# Editing a minibinder against an OmpA family protein

The target is a bacterial OmpA family protein, possibly a single domain of it.

Target sequence: MKKVNTSAKNIFFVTGSAKLQPKSFKALNEVAAILKEDANLKLDIEGHTDNTGTDKINVPLSQNRAKSVFDYLVNKGGIDAGRLSSEGYGSSKPVADNKTAKGRGLNRRVEMKLKYY

Starting binder: SRVLTLRYPLEGGEEVVIELEVPSDEGYSKTAIEYLASMSRERLRETLVEDFAMLIDDEDLSEEQKEDLKRMAEEYVEKNVDELLEEFRRRR

Backbone model:
């Protein structure tokens, strides 16, 4: 298992925003390096929120966060856009309990899933 | 943008700096400002504390140090949340 799952834990955004914090760049550069070393890999980028707020807010926010990661990998990482996908799921795919502060924090995430052609 | 900053001294004189950026000015989408402005005070406080906690947990620190930083984050957020919420609502 490469550091892609660990890198998903290291992607941080400005609160309430799709703007990446600079703290995230190291993890994203590592993902870009993995993709450059193996041209057969594709990456699916998924945005997610907790269940607070509405789908009207959460779906676009999660989509824009996934797109920010996508754009970083293309523009700074040098990855061909055809190897990447981005999609936002809003709150529809929780991984932790939304009733707790910790669970909500874990649900507010971007997942990066490596796959082969 | 406005950066909320916590500084935690380490033994040996080094310092861990935790920086949480929030939208503050032009350059952010109206969606981000509208989202934050629509929150109750309590929800905004929780959101900021939760975001700090995620940043803190990512640091290579002991659990005791992380707990200290989380208490600092709660105090910092409590002191600033009303001003931040007023700013977001003014800019909505």
């Amino acid at each position: 298992m490469k550091k892609v799952n660990t890198s998903a834990k290291n992607i941080f955004f400005v609160t309430g925003s799709a703007k990446l914090q600079p703290k995230s760049f190291k993890a994203l550069n590592e993902v870009a390096a993995i993709l450059k070393e193996d041209a057969n890999l594709k990456l699916d980028i998924e945005g997610h929120t907790d269940n607070t707020g509405t789908d009207k807010i959460n779906v676009p926010l999660s989509q824009n966060r996934a797109k920010s990661v996508f754009d970083y990998l293309v523009n700074k990482g040098g990855i061909d856009a055809g190897r990447l996908s981005s999609e936002g799921y809003g709150s529809s795919k929780p991984v932790a309990d939304n009733k707790t502060a910790k669970g909500r924090g874990l649900n507010r995430r971007v997942e990066m899933k490596l796959k082969y052609y | 943008s406005r950066v909320l900053t916590l500084r935690y001294p380490l033994e040996g004189g080094e310092e861990v700096v935790i920086e949480l950026e929030v939208p503050s000015d032009e350059g952010y989408s109206k969606t981000a400002i509208e989202y934050l402005a629509s929150m109750s005070r309590e929800r905004l406080r929780e959101t900021l504390v939760e975001d700090f906690a995620m940043l803190i947990d990512d640091e290579d620190l002991s659990e005791e140090q992380k707990e200290d930083l989380k208490r600092m984050a709660e105090e910092y957020v409590e002191k600033n949340v009303d001003e931040l919420l007023e700013e977001f609502r003014r800019r909505r």

All structures and binding effects here are predicted by computation, not measured in a laboratory.

## Glu21 to Lys, Glu59 to Asp

What follows from reversing one charge and shortening another acid?

Prediction: The modelled interaction gets weaker. Binder strand position 21 keeps its backbone hydrogen bond to target Thr15 but loses its salt bridge to Lys19, which may repel the new lysine. Loop residue Asp59 pairs with target Lys9 instead of Lys23, and binder Asp58 loses Lys23 too. The starting binder remains the working design.

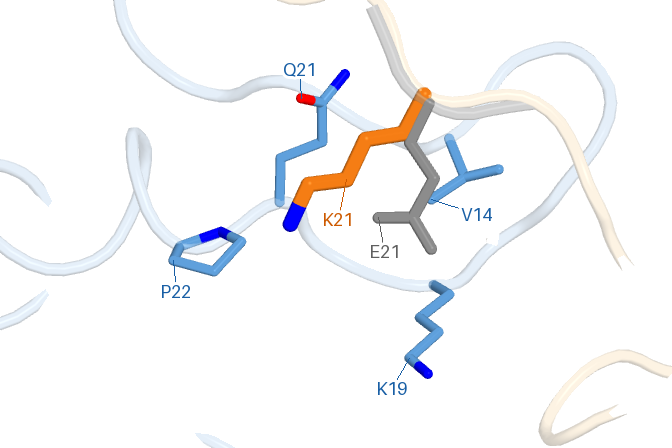
Glu21 to Lys near target Val14, Lys19, Gln21 and Pro22, with the old side chain gray, the new one orange and target residues blue. In every panel, a dashed line is a polar contact in that particular model; only those that persist from model to model count as bonds in the text.

## Tyr28 to Asp, Asp51 to Ser

Can each helix take a smaller polar residue?

Prediction: The pair is expected to reduce affinity sharply, and no reliable pose emerges. In the first helix, Tyr28 lay against target Val14 and Lys19. In the second, Asp51 hydrogen-bonded to target Thr15 and paired with Arg108, a salt bridge neutral serine cannot make.

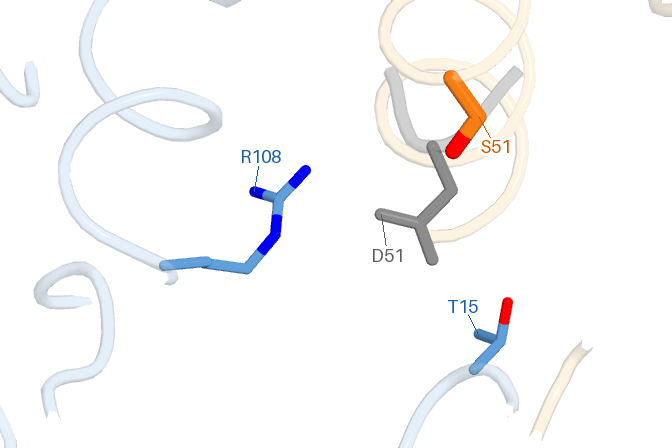
Asp51 to Ser beside target Thr15 and Arg108, overlaid on the earlier design's pose.

## Glu21 to Ile, Leu36 to Gly, Asp51 to Thr

What if three residues touching target Thr15 change together?

Prediction: This is computed to be highly unfavorable, with the binder's placement uncertain. Glycine removes the side chain that rested on target Thr15 and Gly16 and may loosen the first helix. The other edits remove the charges that paired with target Lys19 and Arg108.

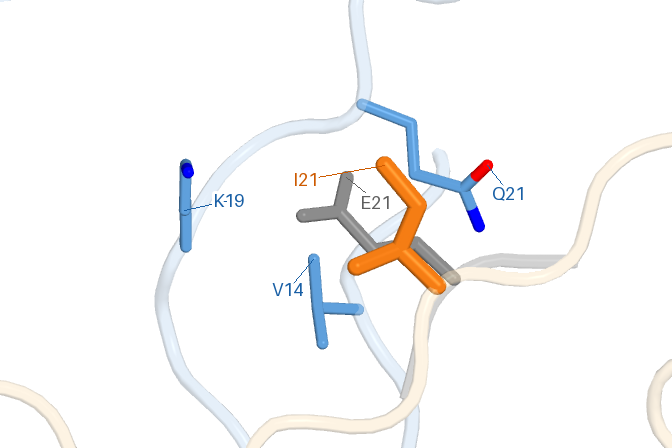
Glu21 to Ile near target Val14, Lys19 and Gln21, overlaid on the earlier design's pose.

## Glu21 to Asp, Glu46 to Phe, Glu50 to Ala

Can the binder shorten one glutamate and give up two others?

Prediction: Modelled binding becomes far weaker, without a dependable pose. On the second helix, Glu46 and Glu50 both paired with target Arg104, and Glu50 also with Arg108. Nonpolar replacements probably leave those arginines short of partners.

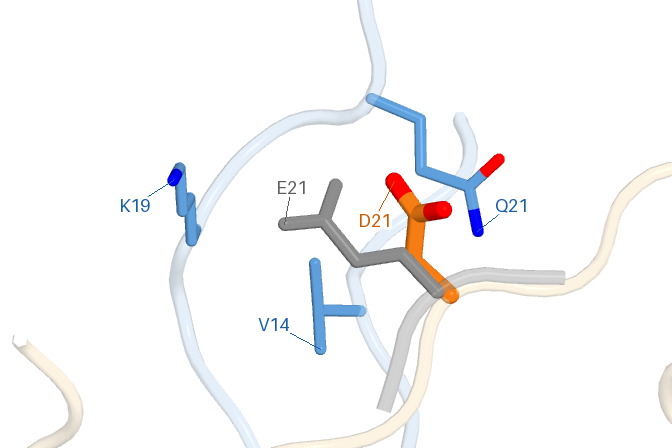
Glu21 to Asp with target Val14, Lys19 and Gln21.

## Leu36 to Lys, Glu46 to Leu

How does moving the binder's charge toward positive play out?

Prediction: It is predicted to diminish binding greatly, and the complex is poorly defined. Lysine puts a charge where leucine fitted against target Thr15 and Gly16, while Leu46 cannot salt-bridge to target Arg104. Either could be responsible.

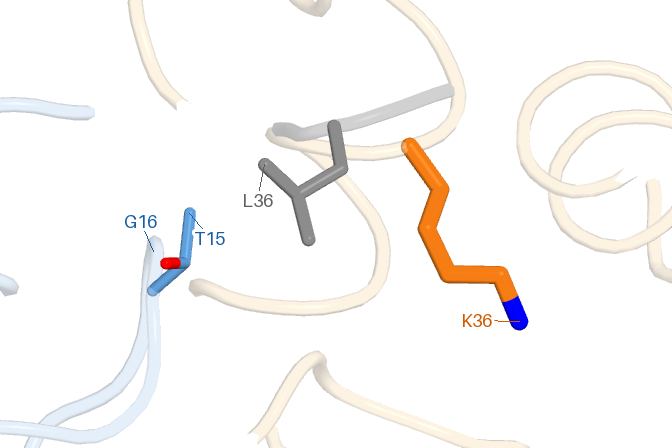
Leu36 to Lys beside target Thr15 and Gly16, overlaid on the earlier design's pose.

## Glu19 to Thr, Glu46 to Val, Glu50 to Phe

Could hydrophobic side chains stand in for the second helix's glutamates?

Prediction: Expected affinity falls steeply, and no pose is convincing. Binder Glu19 only grazed target Gln21, so the likelier cause is losing the salt bridges from positions 46 and 50 to the target's arginines.

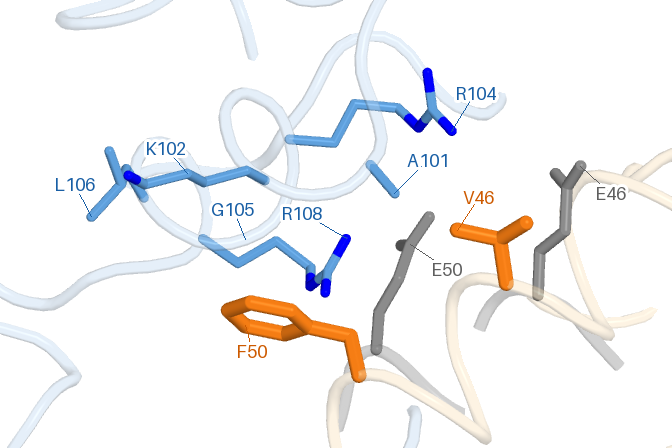
Glu50 to Phe and Glu46 to Val with target Ala101, Arg104, Gly105 and Arg108.

## Glu19 to Met, Leu36 to Phe

What do a methionine on the strand and a ring on the first helix bring?

Prediction: The modelled interaction weakens drastically, leaving the docking in doubt. Given Glu19's marginal contact, suspicion falls on Phe36, which may be too bulky for the space against target Thr15 and Gly16.

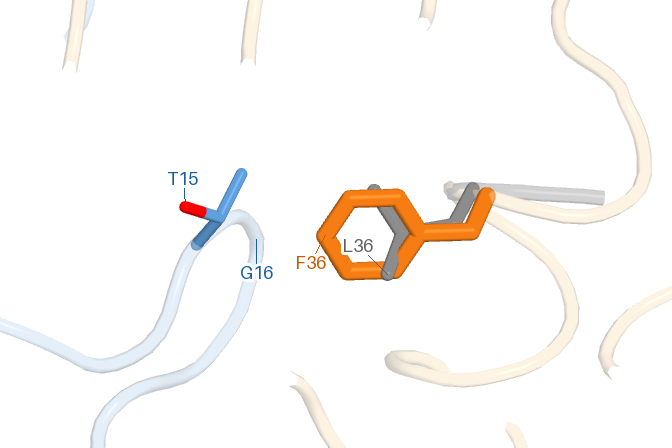
Leu36 to Phe with target Thr15 and Gly16.

## Val22 to Thr, Ala32 to Asn, Leu36 to Ile

How does the interface respond to two polar residues and a leucine isomer?

Prediction: The combination is computed to be strongly unfavorable. Asn32 adds a hydrogen bond to the target's Gly16 backbone, but Ile36 scarcely reaches Thr15, and Thr22 stays peripheral. Binder Glu50 also loses its salt bridges to target Arg104 and Arg108, suggesting a shift that costs more than the new bond earns.

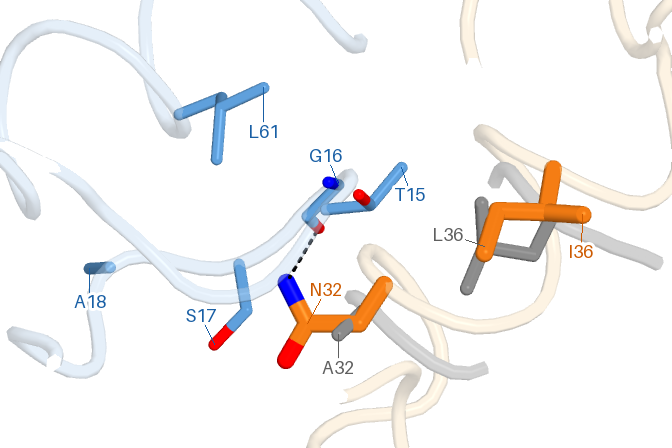
Ala32 to Asn and Leu36 to Ile with target Thr15, Gly16, Ser17 and Leu61.

## Ser29 to Asn, Asp58 to Ser

What happens with small neutral side chains at these helical positions?

Prediction: The edits are expected to enhance affinity. Ser58 stays against target Phe12 and replaces the salt bridge to Lys23 with a hydrogen bond. Asn29 newly brushes target Ser17, and binder Glu50 gains packing on Arg108. A neutral residue may suit Phe12's ring better, though neither edit is tested alone. Both enter the working design.

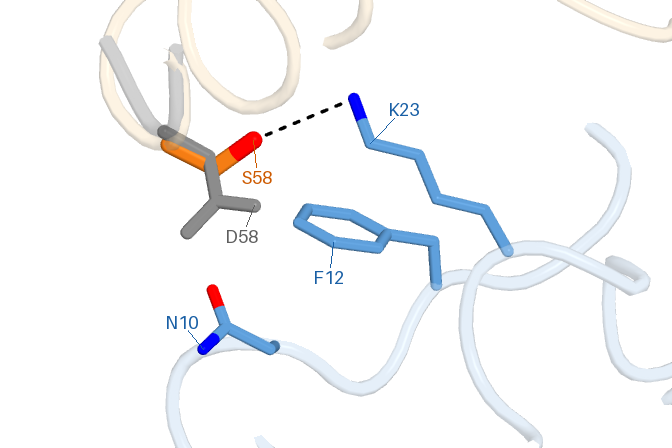
Asp58 to Ser with target Asn10, Phe12 and Lys23.

## Glu19 to Gln, Arg43 to Asp

Binder Arg43 sits near target Arg104 and Arg108, so how does an acid compare?

Prediction: This variant is predicted to diminish binding. Arg43 salt-bridged to target Asp50 and both hydrogen-bonded to and leaned on Thr52, whereas Asp43 hardly meets Thr52. Binder Glu50 also loses its bridge to Arg104, while Gln19 remains marginal. Arginine's contacts apparently outweigh the nearby like charges.

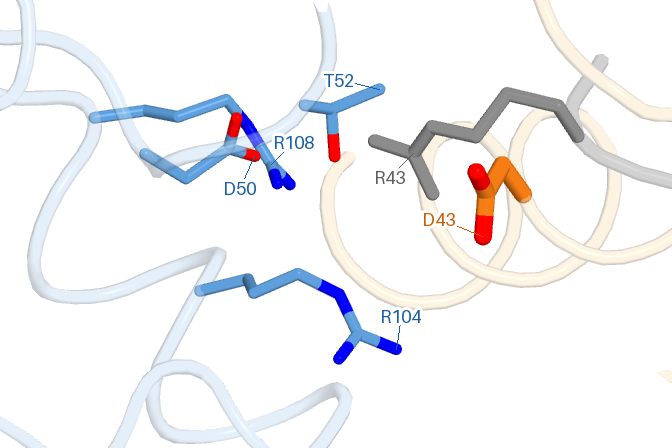
Arg43 to Asp with target Asp50, Thr52, Arg104 and Arg108.

## Asn29 to Asp, Met54 to Phe, Ser58 to Glu

What comes of adding two acids and an aromatic ring?

Prediction: Computed binding is weaker. Phe54 leaves methionine's spot on target Gly105 and joins Glu58 against Lys9 and Phe12. Positions 58 and 59 lose their polar links to target Lys23, and Asp29 lets go of Ser17. The new packing seemingly fails to compensate.

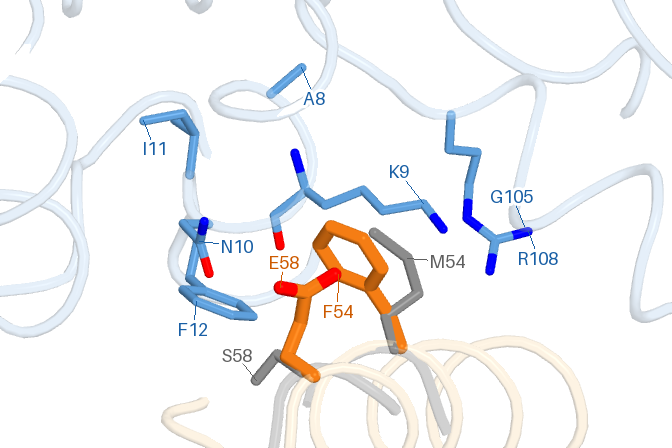
Met54 to Phe and Ser58 to Glu with target Lys9, Phe12, Gly105 and Arg108.

## Glu19 to Ile, Leu36 to Met, Glu50 to Ala

How do three nonpolar replacements fare?

Prediction: They are expected to reduce affinity severely, and no trustworthy pose remains. Alanine cannot reproduce Glu50's salt bridges to target Arg104 and Arg108. Met36 also alters the residue resting on target Thr15, so the cause may be shared.

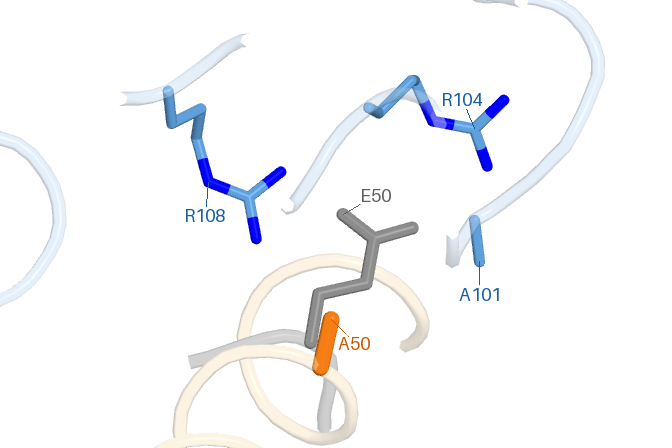
Glu50 to Ala with target Ala101, Arg104 and Arg108.

## Glu21 to Leu, Tyr28 to Ile, Thr47 to Val

What about aliphatic residues on the strand and both helices?

Prediction: The modelled interaction gets stronger. Glu21 already lacks its Lys19 salt bridge in the working design, and Leu21 preserves the packing on target Val14 and Gln21 and the backbone bond to Thr15. Ile28 gives up tyrosine's hydrogen bond to target Lys19, Val47 lightly touches Thr15 and Arg108, and binder Ser58 loses its bond to Lys23.

Leucine plausibly suits Val14 better, but the contacts do not fully explain the gain. All three edits are carried forward.

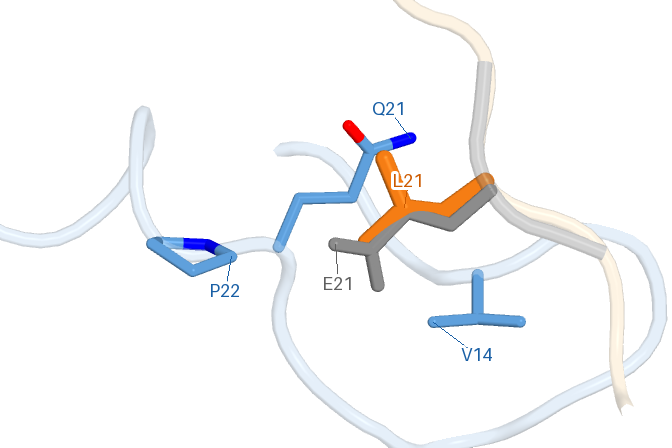
Glu21 to Leu with target Val14, Gln21 and Pro22.

## Glu19 to Ile, Pro23 to Trp, Ser58 to Ala

What does a large ring do in the loop after the strand?

Prediction: The variant is computed to be very unfavorable, its pose unresolved. Pro23 sat against target Val14, and tryptophan may crowd that spot or reshape the loop. The other edits, beside target Gln21 and Phe12, could contribute.

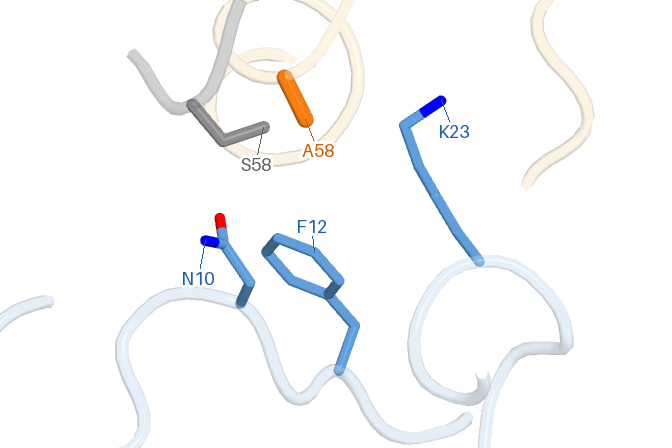
Ser58 to Ala with target Asn10, Phe12 and Lys23.

## Ile28 to Phe, Thr31 to Ile

What does more hydrophobic surface on the first helix do?

Prediction: Expected affinity drops. Phe28 presses more fully on target Lys19, and Ile31 makes faint new contact with Ile57, Pro60 and Asn64. Binder Glu50 loses its packing on Arg104, but the contacts offer no clear explanation.

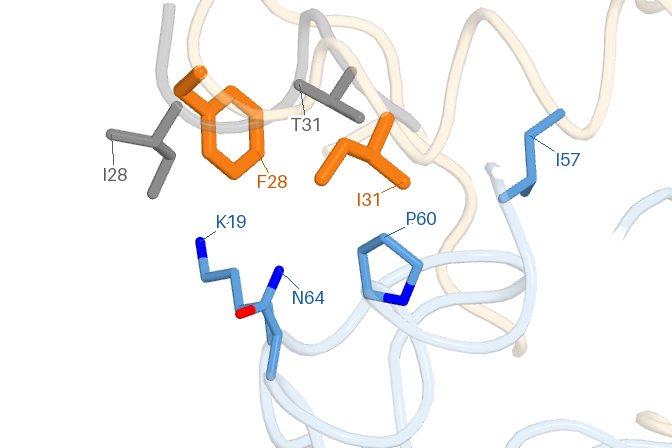
Ile28 to Phe and Thr31 to Ile with target Lys19, Ile57, Pro60 and Asn64.

## Thr31 to Ile, Ala32 to Ser

How does Ile31 behave next to a serine?

Prediction: Modelled binding is essentially unchanged. Ile31 settles on target Pro60 and Leu61, and Ser32 trades packing on Ser17 for a hydrogen bond to Gly16's backbone. Binder Leu36 loses Thr15, perhaps cancelling the gains. Neither edit is kept.

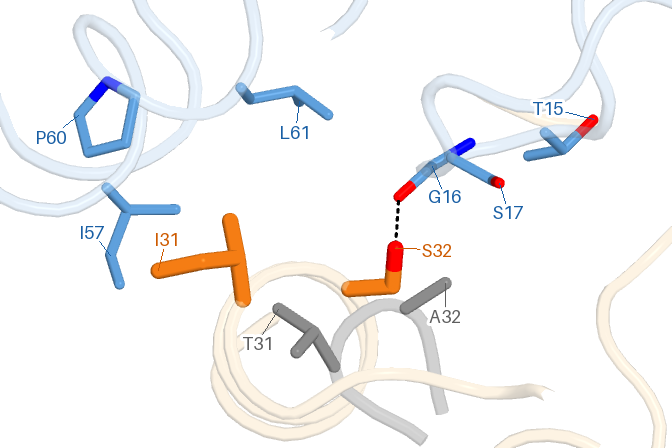
Ala32 to Ser and Thr31 to Ile with target Gly16, Ser17, Pro60 and Leu61.

## What this target wants

The best design carries Leu21, Ile28, Asn29, Val47 and Ser58. It has a confidently modelled interface and is predicted to bind far better than the start.

Final binder: SRVLTLRYPLEGGEEVVIELLVPSDEGINKTAIEYLASMSRERLREVLVEDFAMLIDSEDLSEEQKEDLKRMAEEYVEKNVDELLEEFRRRR

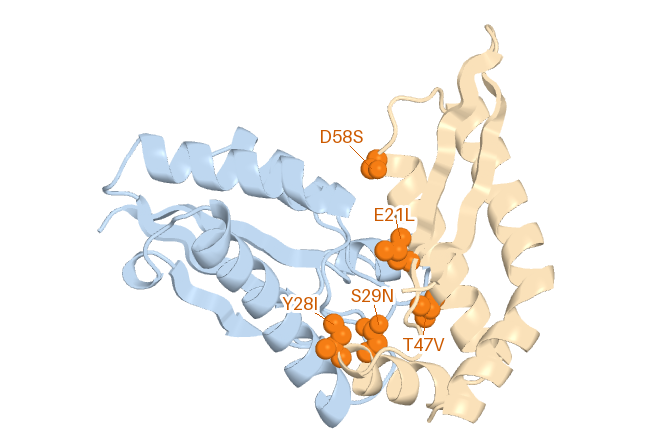
The whole final complex, with the target pale blue, the binder pale orange and side chains changed from the start as orange spheres.

Because edits always came in groups, lessons about single positions are inferences. Along target Val14 to Ser17, the predictions favor a close, mostly nonpolar fit from binder Leu21, Pro23, Ala32, Tyr35 and Leu36, with a backbone hydrogen bond from position 21 to Thr15.

Around target Arg104 and Arg108, they favor acids at binder positions 50 and 51, with Arg43 reaching target Asp50 and Thr52. Further along, Met54 covers target Gly105, Leu55 and a small neutral Ser58 meet Phe12, and Glu59 pairs with Lys23.

The predictions argue against replacing binder Leu36, removing the acids at 46, 50 or 51, reversing the charge at 21 or 43, and placing aromatic rings at 23 or 54.